Target, a putative 60S ribosomal protein L31 from Oxymonadida (possibly one domain of it): MVKGTAQPKKKIQRRDKGPKAIELTIHLHKALHDTQFKKRANRAIKTIRGRAKKLLRTRDVRIDPQVNGYVWKNGIRNVPNRIRVRFERKINDKEDAKDKYFVEVKFLDVKSFHNLKSKRAEVSSK

Starting binder: SIFAEMFIDAVLEADNVLNKFENKLEDMQKAIESGSATKASLAEYARKERLKKALLKILYPRVKILEILADPEEAMEELLEENQ

Modelled complex:
């Protein structure tokens, strides 16, 4: 009965700290430096996705359509200089999930970037 | 690991520094566009831009080091892709 125990639980192999939330301002202008005009909006979305993947260490990144709407609002070439977003890492609890966590990228509609700090935030405050 | 948490904090710190500079530069640009531009105000804009660039040159290498330490395998793949 003990023969099939070749699969030890390795819960530390991935840096799995549970749910986490970050609010930040992403500086798209800097990320798009030297990017061809016809590729700028797509590169901006890729930059946002890459930032979430690296910070919260999951490949399952789900970008809210409002983020796309903001990035594309003035066409492919006129990407806004900055965007305020909230990254929320959540547990894939009841799904047959390939990743233990997923990250939602939510758009924060702000009137000004003054007095806004990039910071850690509480998960699921709403 | 501790490096992943330090990486997050380093990114947030750099973002906050950049935000402060961009806020001031945006205010200066609005004043210039409203017809308040002078030779002195244009020179001040250029100096602030240079200061921003110099500070980021100090901050971004630290961010990159922590990014690598937080996920060495991903950093290695990126390095190999950048090998032209």
């Amino acid at each position: 009965m003990v023969k099939g125990t070749a699969q030890p639980k390795k819960k530390i192999q991935r840096r799995d700290k549970g749910p986490k939330a970050i609010e930040l301002t992403i500086h798209l202008h800097k990320a798009l430096h030297d990017t061809q005009f016809k590729k700028r909006a797509n590169r901006a979305i890729k930059t946002i996705r890459g930032r979430a993947k690296k910070l919260l260490r999951t490949r399952d990144v789900r970008i809210d359509p409002q983020v796309n709407g903001y990035v594309w609002k003035n066409g492919i070439r006129n990407v806004p200089n900055r965007i305020r977003v909230r990254f929320e890492r959540k547990i894939n609890d009841k799904e047959d999930a390939k990743d233990k966590y997923f990250v939602e990228v939510k758009f924060l509609d702000v009137k000004s970037f003054h007095n806004l700090k990039s910071k850690r935030a509480e998960v699921s405050s709403k | 690991s501790i490096f992943a948490e330090m990486f997050i904090d380093a990114v947030l710190e750099a973002d906050n520094v950049l935000n402060k500079f961009e806020n001031k530069l945006e205010d200066m640009q609005k004043a210039i566009e409203s017809g308040s531009a002078t030779k002195a105000s244009l020179a001040e804009y250029a100096r602030k831009e240079r200061l921003k660039k110099a500070l980021l040159k100090i901050l971004y290498p630290r961010v990159k080091i922590l990014e690598i330490l937080a996920d060495p395998e991903e950093a290695m793949e990126e390095l190999l892709e950048e090998n032209q």

The binder's first helix lies along a site that includes the target's strand residues Lys20, Ile22, His27 and Arg82 and its loop from Phe113 to Arg120. The second helix faces target residues Lys30, Lys54 and Arg57. Much of this surface is positively charged.

All structures and outcomes here are computed predictions, and none has been checked by experiment. Each mutant is compared with the reference, the best design up to that point. Substituted residues always belong to the binder, and the residues they contact belong to the target.

## Position 19

Asn19, in the first helix, rests against target His27 and hydrogen-bonds to Arg82. Is this binder improved by changing Asn19 to Gln?

It appears not; predicted binding worsens. Gln19 gives up both contacts, instead touching Thr25 and hydrogen-bonding to the backbone of Phe113 and Leu116. The extra methylene probably carries the amide beyond the spot that suits it.

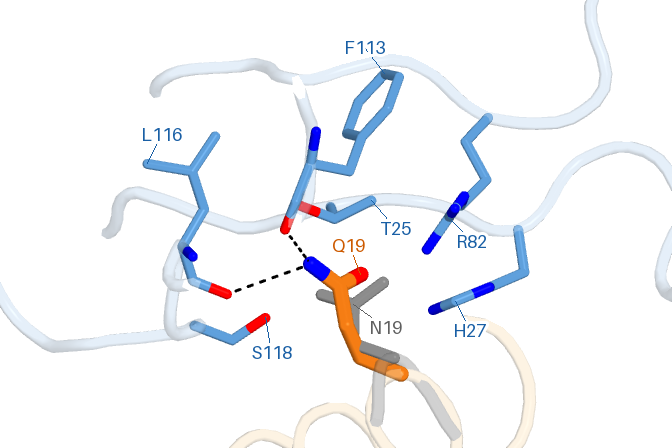
Asn19 to Gln, with the old side chain in gray, the new one in orange, and target residues including Thr25, His27, Arg82, Phe113 and Leu116 in blue. In every panel, a dashed line is a polar contact in that particular model; the text follows the consensus of the predictions, so the two can differ.

## Position 15

Asp15, also in the first helix, forms a salt bridge with target Arg51. Would Asp15 to Phe help or hurt the interaction with the target?

It is predicted to hurt. The ring lies against Leu24 and Arg51, while the binder's Val11 loses touch with Arg51. A bulky group that cannot hydrogen-bond may fit poorly among the mostly polar residues here.

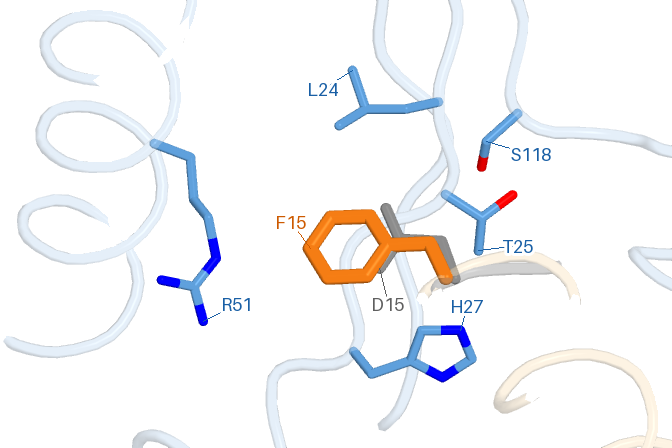
Asp15 to Phe beside target Leu24, Thr25, His27, Arg51 and Ser118.

## Positions 5 and 60

Glu5, early in the first helix, forms salt bridges with target Lys20 and Arg120, while Tyr60 in the second helix touches Lys30. Are Glu5 to Ser and Tyr60 to Phe tolerated together without loss of affinity?

No, the model predicts a loss. Ser5 hydrogen-bonds to Arg120 but cannot form salt bridges, and Phe60 has no lasting target contact. Removing an acid from between basic residues is a plausible cause, though the two substitutions cannot be separated.

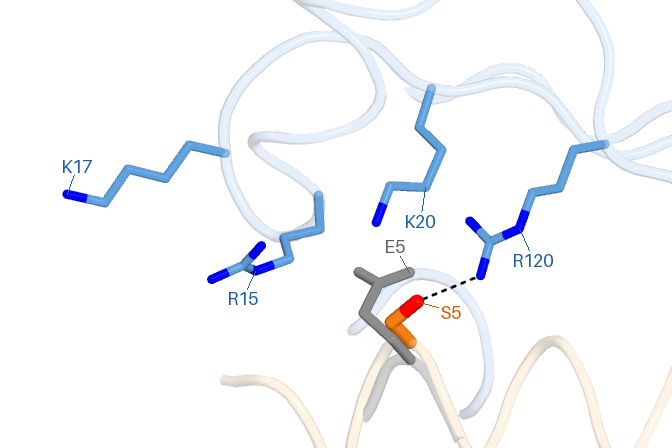
Glu5 to Ser with target Arg15, Lys17, Lys20 and Arg120.

## Positions 5 and 12

Glu5 pairs with target Lys20 and Arg120, and Leu12, two turns along, nestles against Ile22, Ser118 and Lys119. Is the effect of Glu5 to Thr with Leu12 to Trp on affinity positive, negative or null?

Strongly negative, by prediction. The model finds no reliable placement for this binder, so new contacts cannot be described. The missing charge, a tryptophan too large for leucine's space, or both could be responsible.

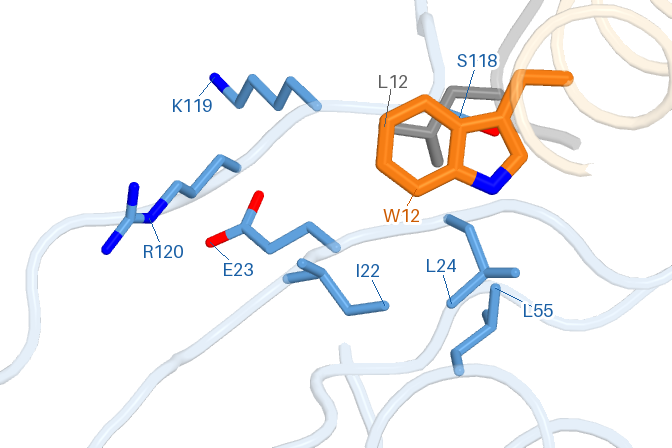
Leu12 to Trp among target residues including Ile22, Leu55, Ser118, Lys119 and Arg120.

## Positions 12 and 16

Leu12 touches target Ile22, Ser118 and Lys119. Asn16, one turn later, lies against Lys117 and Ser118 and hydrogen-bonds to the Ser118 backbone. Would Leu12 to Lys with Asn16 to Thr be a gain or a loss for binding?

A large predicted loss, again with no trustworthy bound arrangement. Lysine would bring positive charge to an already basic loop, and threonine lacks asparagine's amide. Either might destabilize the complex.

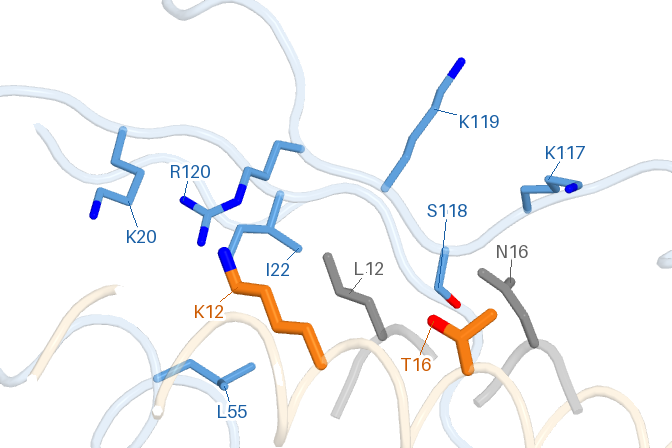
Leu12 to Lys and Asn16 to Thr, laid onto the reference's pose, near target Ile22, Lys117, Ser118, Lys119 and Arg120.

## Positions 23 and 27

Farther along the first helix, Asn23 hydrogen-bonds to target Arg82 and touches His114, while Asp27 hydrogen-bonds to His114. After Asn23 to Asp and Asp27 to Glu, does the binder attach better than before?

No, it is expected to attach about as before. Asp23 makes a salt bridge with Arg82 and a hydrogen bond to the Asn115 backbone. However, Glu27 merely rests on His114, and the binder's Asn19 loses His27 and Arg82. The gains and losses may cancel.

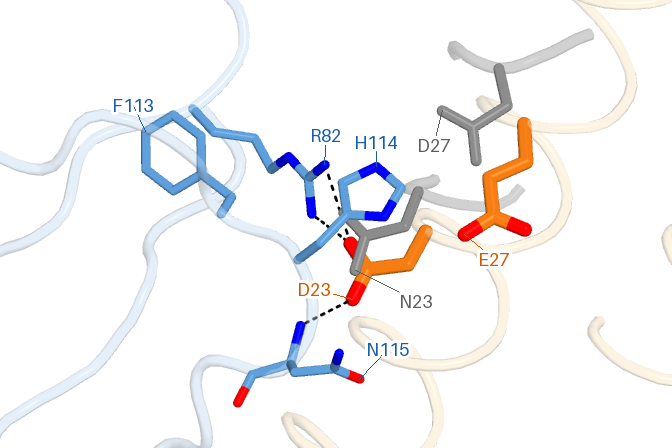
Asn23 to Asp and Asp27 to Glu with target Arg82, Phe113, His114 and Asn115.

## Positions 18 and 78

Leu18 in the first helix leans on target His27, and Glu78 in the second forms a salt bridge with Lys54. Is the binder improved by Leu18 to Glu with Glu78 to Leu?

It appears not; predicted binding hardly changes. Glu18 stays against His27 and adds a salt bridge to Lys30, while Leu78 makes no persistent contact. One charge pair may simply replace another.

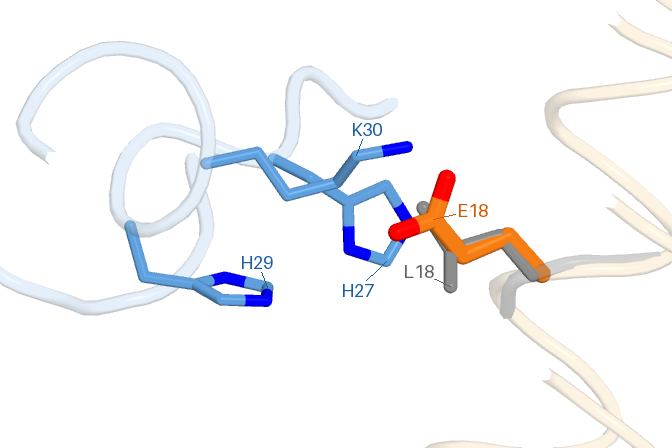
Leu18 to Glu beside target His27, His29 and Lys30.

## Positions 23 and 26

Asn23 hydrogen-bonds to target Arg82 and touches His114, and nearby Glu26 forms a salt bridge with Arg82. Would Asn23 to Tyr with Glu26 to Thr help or hurt?

Neither, really, according to the model. Tyr23 lies against Phe113 and His114, and Thr26 hydrogen-bonds to Arg82. Aromatic packing may make up for the weaker polar interactions, suggesting that this end of the helix has some latitude.

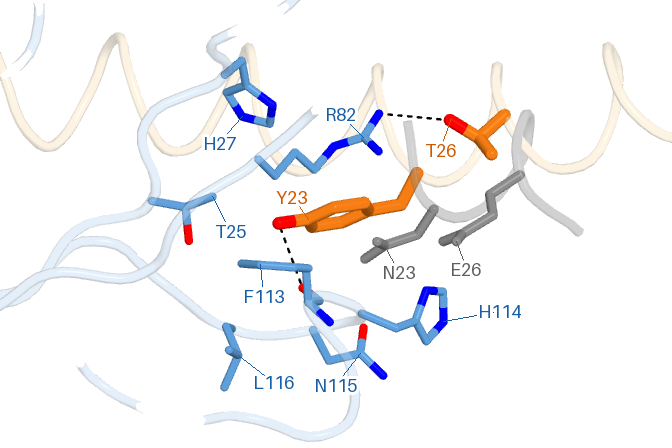
Asn23 to Tyr and Glu26 to Thr near target residues including Arg82, Phe113 and His114.

## Position 1

Ser1 sits at the binder's N-terminus, just before the first helix, and has no regular target contact. Is Ser1 to Trp tolerated without loss of affinity?

No, predicted affinity falls sharply. Trp1 only grazes target Arg15 and Asp16, and such faint contacts do not explain so large a drop.

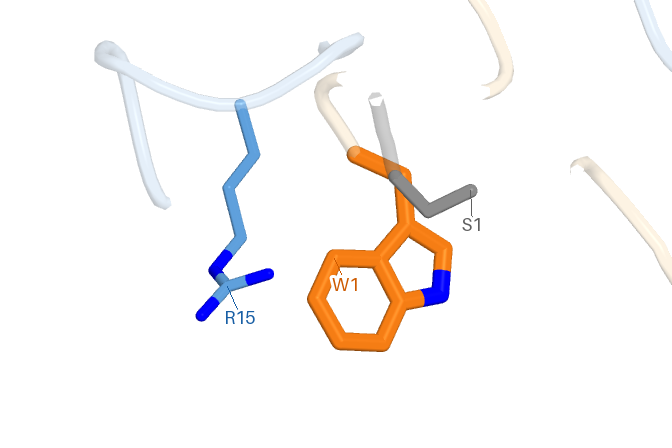
Ser1 to Trp near target Arg15.

## Positions 48 and 72

Lys48 and Pro72 lie in the second helix, and neither keeps contact with the target. Is the effect of Lys48 to Met with Pro72 to Ile positive, negative or null?

The computed effect is positive, and this mutant becomes the reference, carrying both substitutions forward. Neither new side chain engages the target. Elsewhere, the binder's Glu74 gains a salt bridge with Arg57, its Lys64 no longer sits near the like-charged Lys54, and its Glu78 loses the salt bridge to Lys54.

The benefit is presumably indirect. Replacing proline may alter the helix, and removing a lysine makes the binder more negative opposite a basic target. Neither substitution can be credited alone.

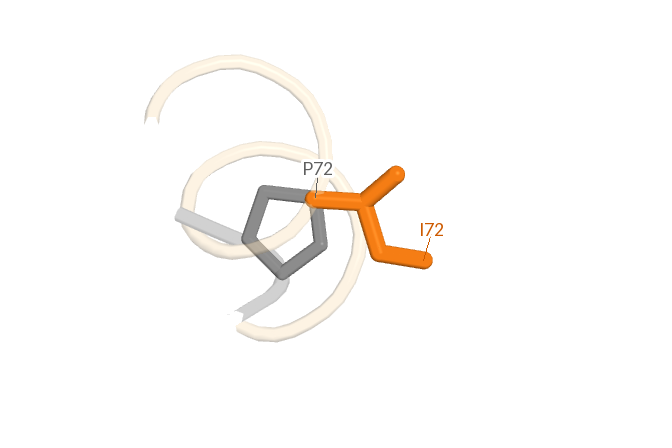
Pro72 to Ile, with the old binder laid onto the new pose and no target residue close enough to be drawn.

## Position 15

In the current reference, Asp15 only brushes target Leu24, Thr25, His27, Arg51 and Ser118, without the salt bridge of the starting design. Would Asp15 to Asn be a gain or a loss?

A predicted gain, so Asn15 joins Met48 and Ile72 in the reference. It hydrogen-bonds to the Thr25 backbone and to Ser118, against which it also packs. The binder's Asn19 now bonds to Ser118 in place of Arg82.

Asparagine is about the size of aspartate but can donate hydrogen bonds as well as accept them. That probably lets it link the target's strand and loop, which neither aspartate nor phenylalanine does.

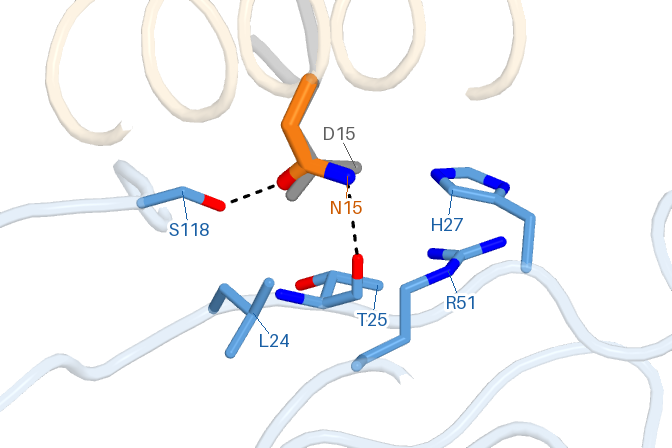
Asp15 to Asn among target Leu24, Thr25, His27, Arg51 and Ser118.

## Positions 8 and 16

Ile8 in the first helix sits against target Lys20, Ile22 and Arg120. Asn16 touches Ser118 and hydrogen-bonds to its backbone. After Ile8 to Leu and Asn16 to Ser, does the binder attach better?

No, it is predicted to attach far less well. Leu8 trades Lys20 for Leu55, and Ser16 keeps the backbone bond but loses the packing. The binder's Asn19 switches from His27 and Ser118 to Arg82 and the Phe113 backbone. These small changes in shape may disturb the fit along the helix, though either could dominate.

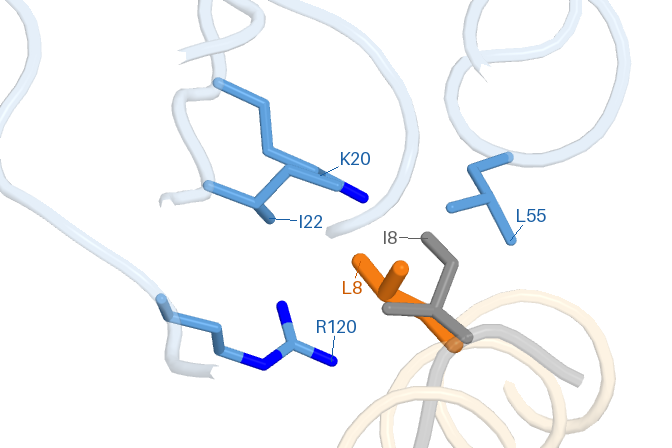
Ile8 to Leu with target Lys20, Ile22, Leu55 and Arg120.

## Positions 5 and 80

Glu5 pairs with target Lys20 and Arg120 but also touches the like-charged Asp16. Leu80, late in the second helix, has no sustained target contact. Is the binder improved by Glu5 to Asp with Leu80 to Ala?

It appears not; the prediction stays about level. Asp5 preserves the salt bridges and remains near target Asp16, while Ala80 just skims target Ile12. The interactions that matter seem to survive.

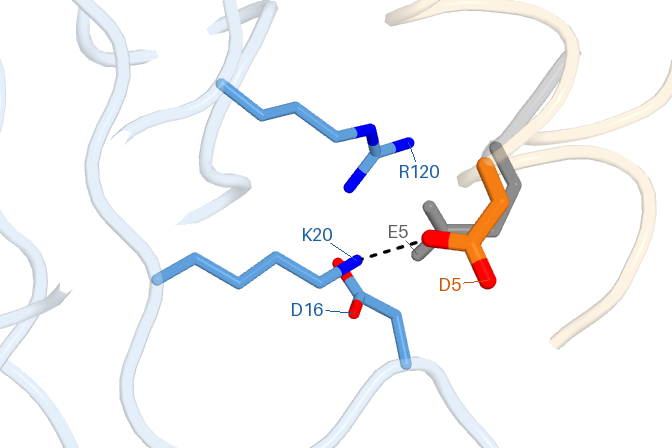
Glu5 to Asp with target Asp16, Lys20 and Arg120.

## Position 5

The reference still has Glu5, bridging to target Lys20 and Arg120. Would Glu5 to Asp on its own help or hurt?

Neither, in the model. The shorter acid keeps the salt bridges and the hydrogen bond from its backbone to Arg120. Given the poorer mutants containing Ser5 or Thr5, charge may matter more than length here, although both of those carry a second substitution.

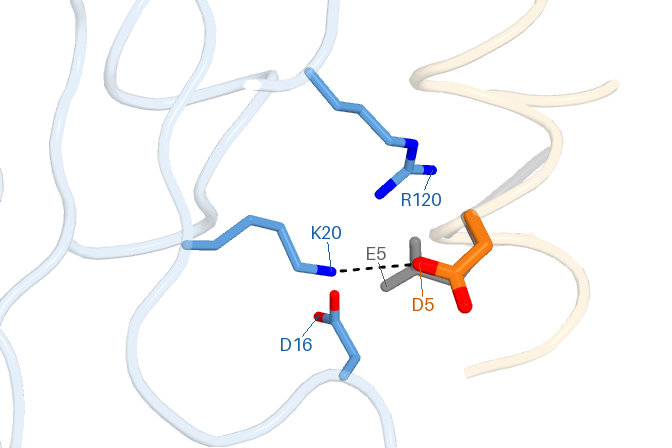
Glu5 to Asp as a single substitution, beside target Asp16, Lys20 and Arg120.

## Positions 18 and 26

Leu18 rests on target His27, and Glu26 forms a salt bridge with Arg82. Are Leu18 to Asn and Glu26 to Gln tolerated without loss of affinity?

No, computed affinity drops. Asn18 still touches His27, Gln26 keeps only a hydrogen bond to Arg82, and the binder's Asn19 loses its bond to Ser118. The earlier Thr26 mutant also lacks the salt bridge yet holds level, so the cause may lie in the combination, with nothing here to compensate.

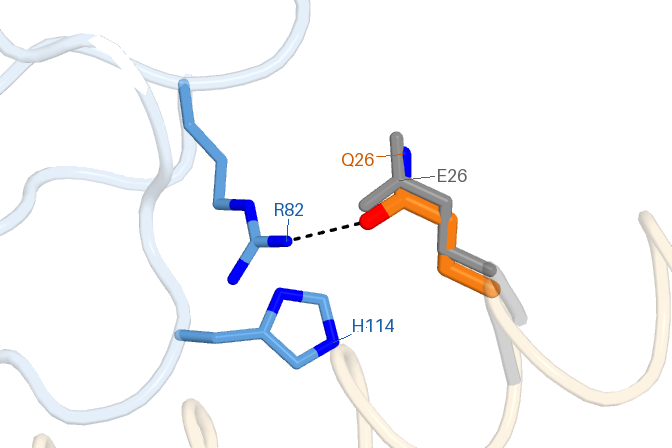
Glu26 to Gln beside target Arg82 and His114.

## Positions 12 and 56

Leu12 lies against target Ser118 and Lys119, while Leu56 in the second helix scarcely reaches Lys30. Is the effect of Leu12 to Ile with Leu56 to Ile positive, negative or null?

Negative, the model predicts. Ile12 keeps the same partners and Ile56 settles against Lys30, but the binder's Asn19 again loses Ser118. Branching closer to the backbone might shift the helices slightly; the contacts offer no firmer explanation.

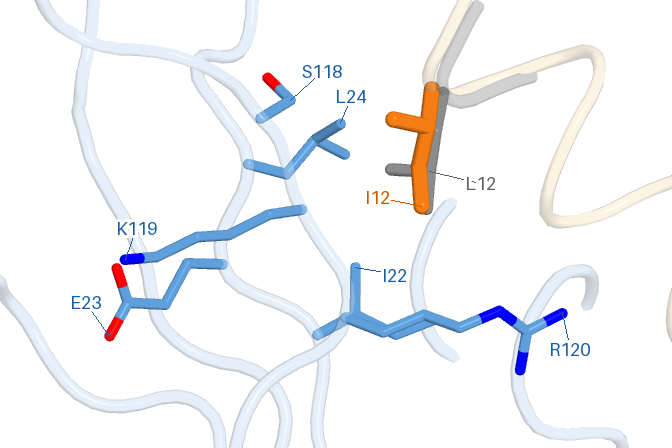
Leu12 to Ile among target residues including Ile22, Ser118, Lys119 and Arg120.

## What the target wants

The best design combines Asp15 to Asn, Lys48 to Met and Pro72 to Ile. It has a confidently modelled interface and is predicted to bind far better than the start.

Final binder: SIFAEMFIDAVLEANNVLNKFENKLEDMQKAIESGSATKASLAEYARMERLKKALLKILYPRVKILEILADIEEAMEELLEENQ

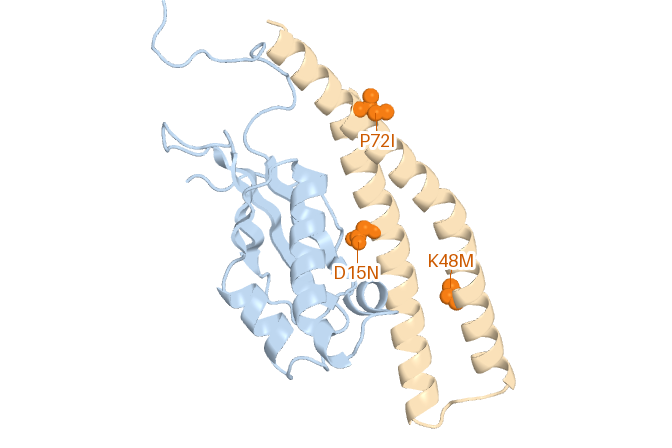
The whole final complex, with the target in pale blue, the binder in pale orange and the side chains that differ from the start as orange spheres.

The predictions favor an interface carried mainly by the binder's first helix. It begins with acids facing basic target residues: Glu or Asp at position 5 for Lys20 and Arg120, and Asp9 for Arg120. Nonpolar Phe7, Ile8, Val11 and Leu12 then cover the surface around target Ile22, Leu55 and Lys119.

In the middle, the predictions favor short amides. The binder's Asn15, Asn16 and Asn19 all hydrogen-bond to target Ser118, with Asn15 also reaching the Thr25 backbone and Asn19 reaching His27. Positions 23, 26 and 27, facing target Arg82 and His114, accept more variety, though without predicted gain. On the second helix, Glu67, Asp71 and Glu74 meet target Lys54 and Arg57, and Met48 with Ile72 appears to help indirectly.

The single substitutions to avoid are Trp at position 1, Phe at 15 and Gln at 19. Replacing Ile8, Leu12 or Asn16, or removing the acid at position 5, also accompanies poorer predicted binding, although that evidence comes only from paired substitutions.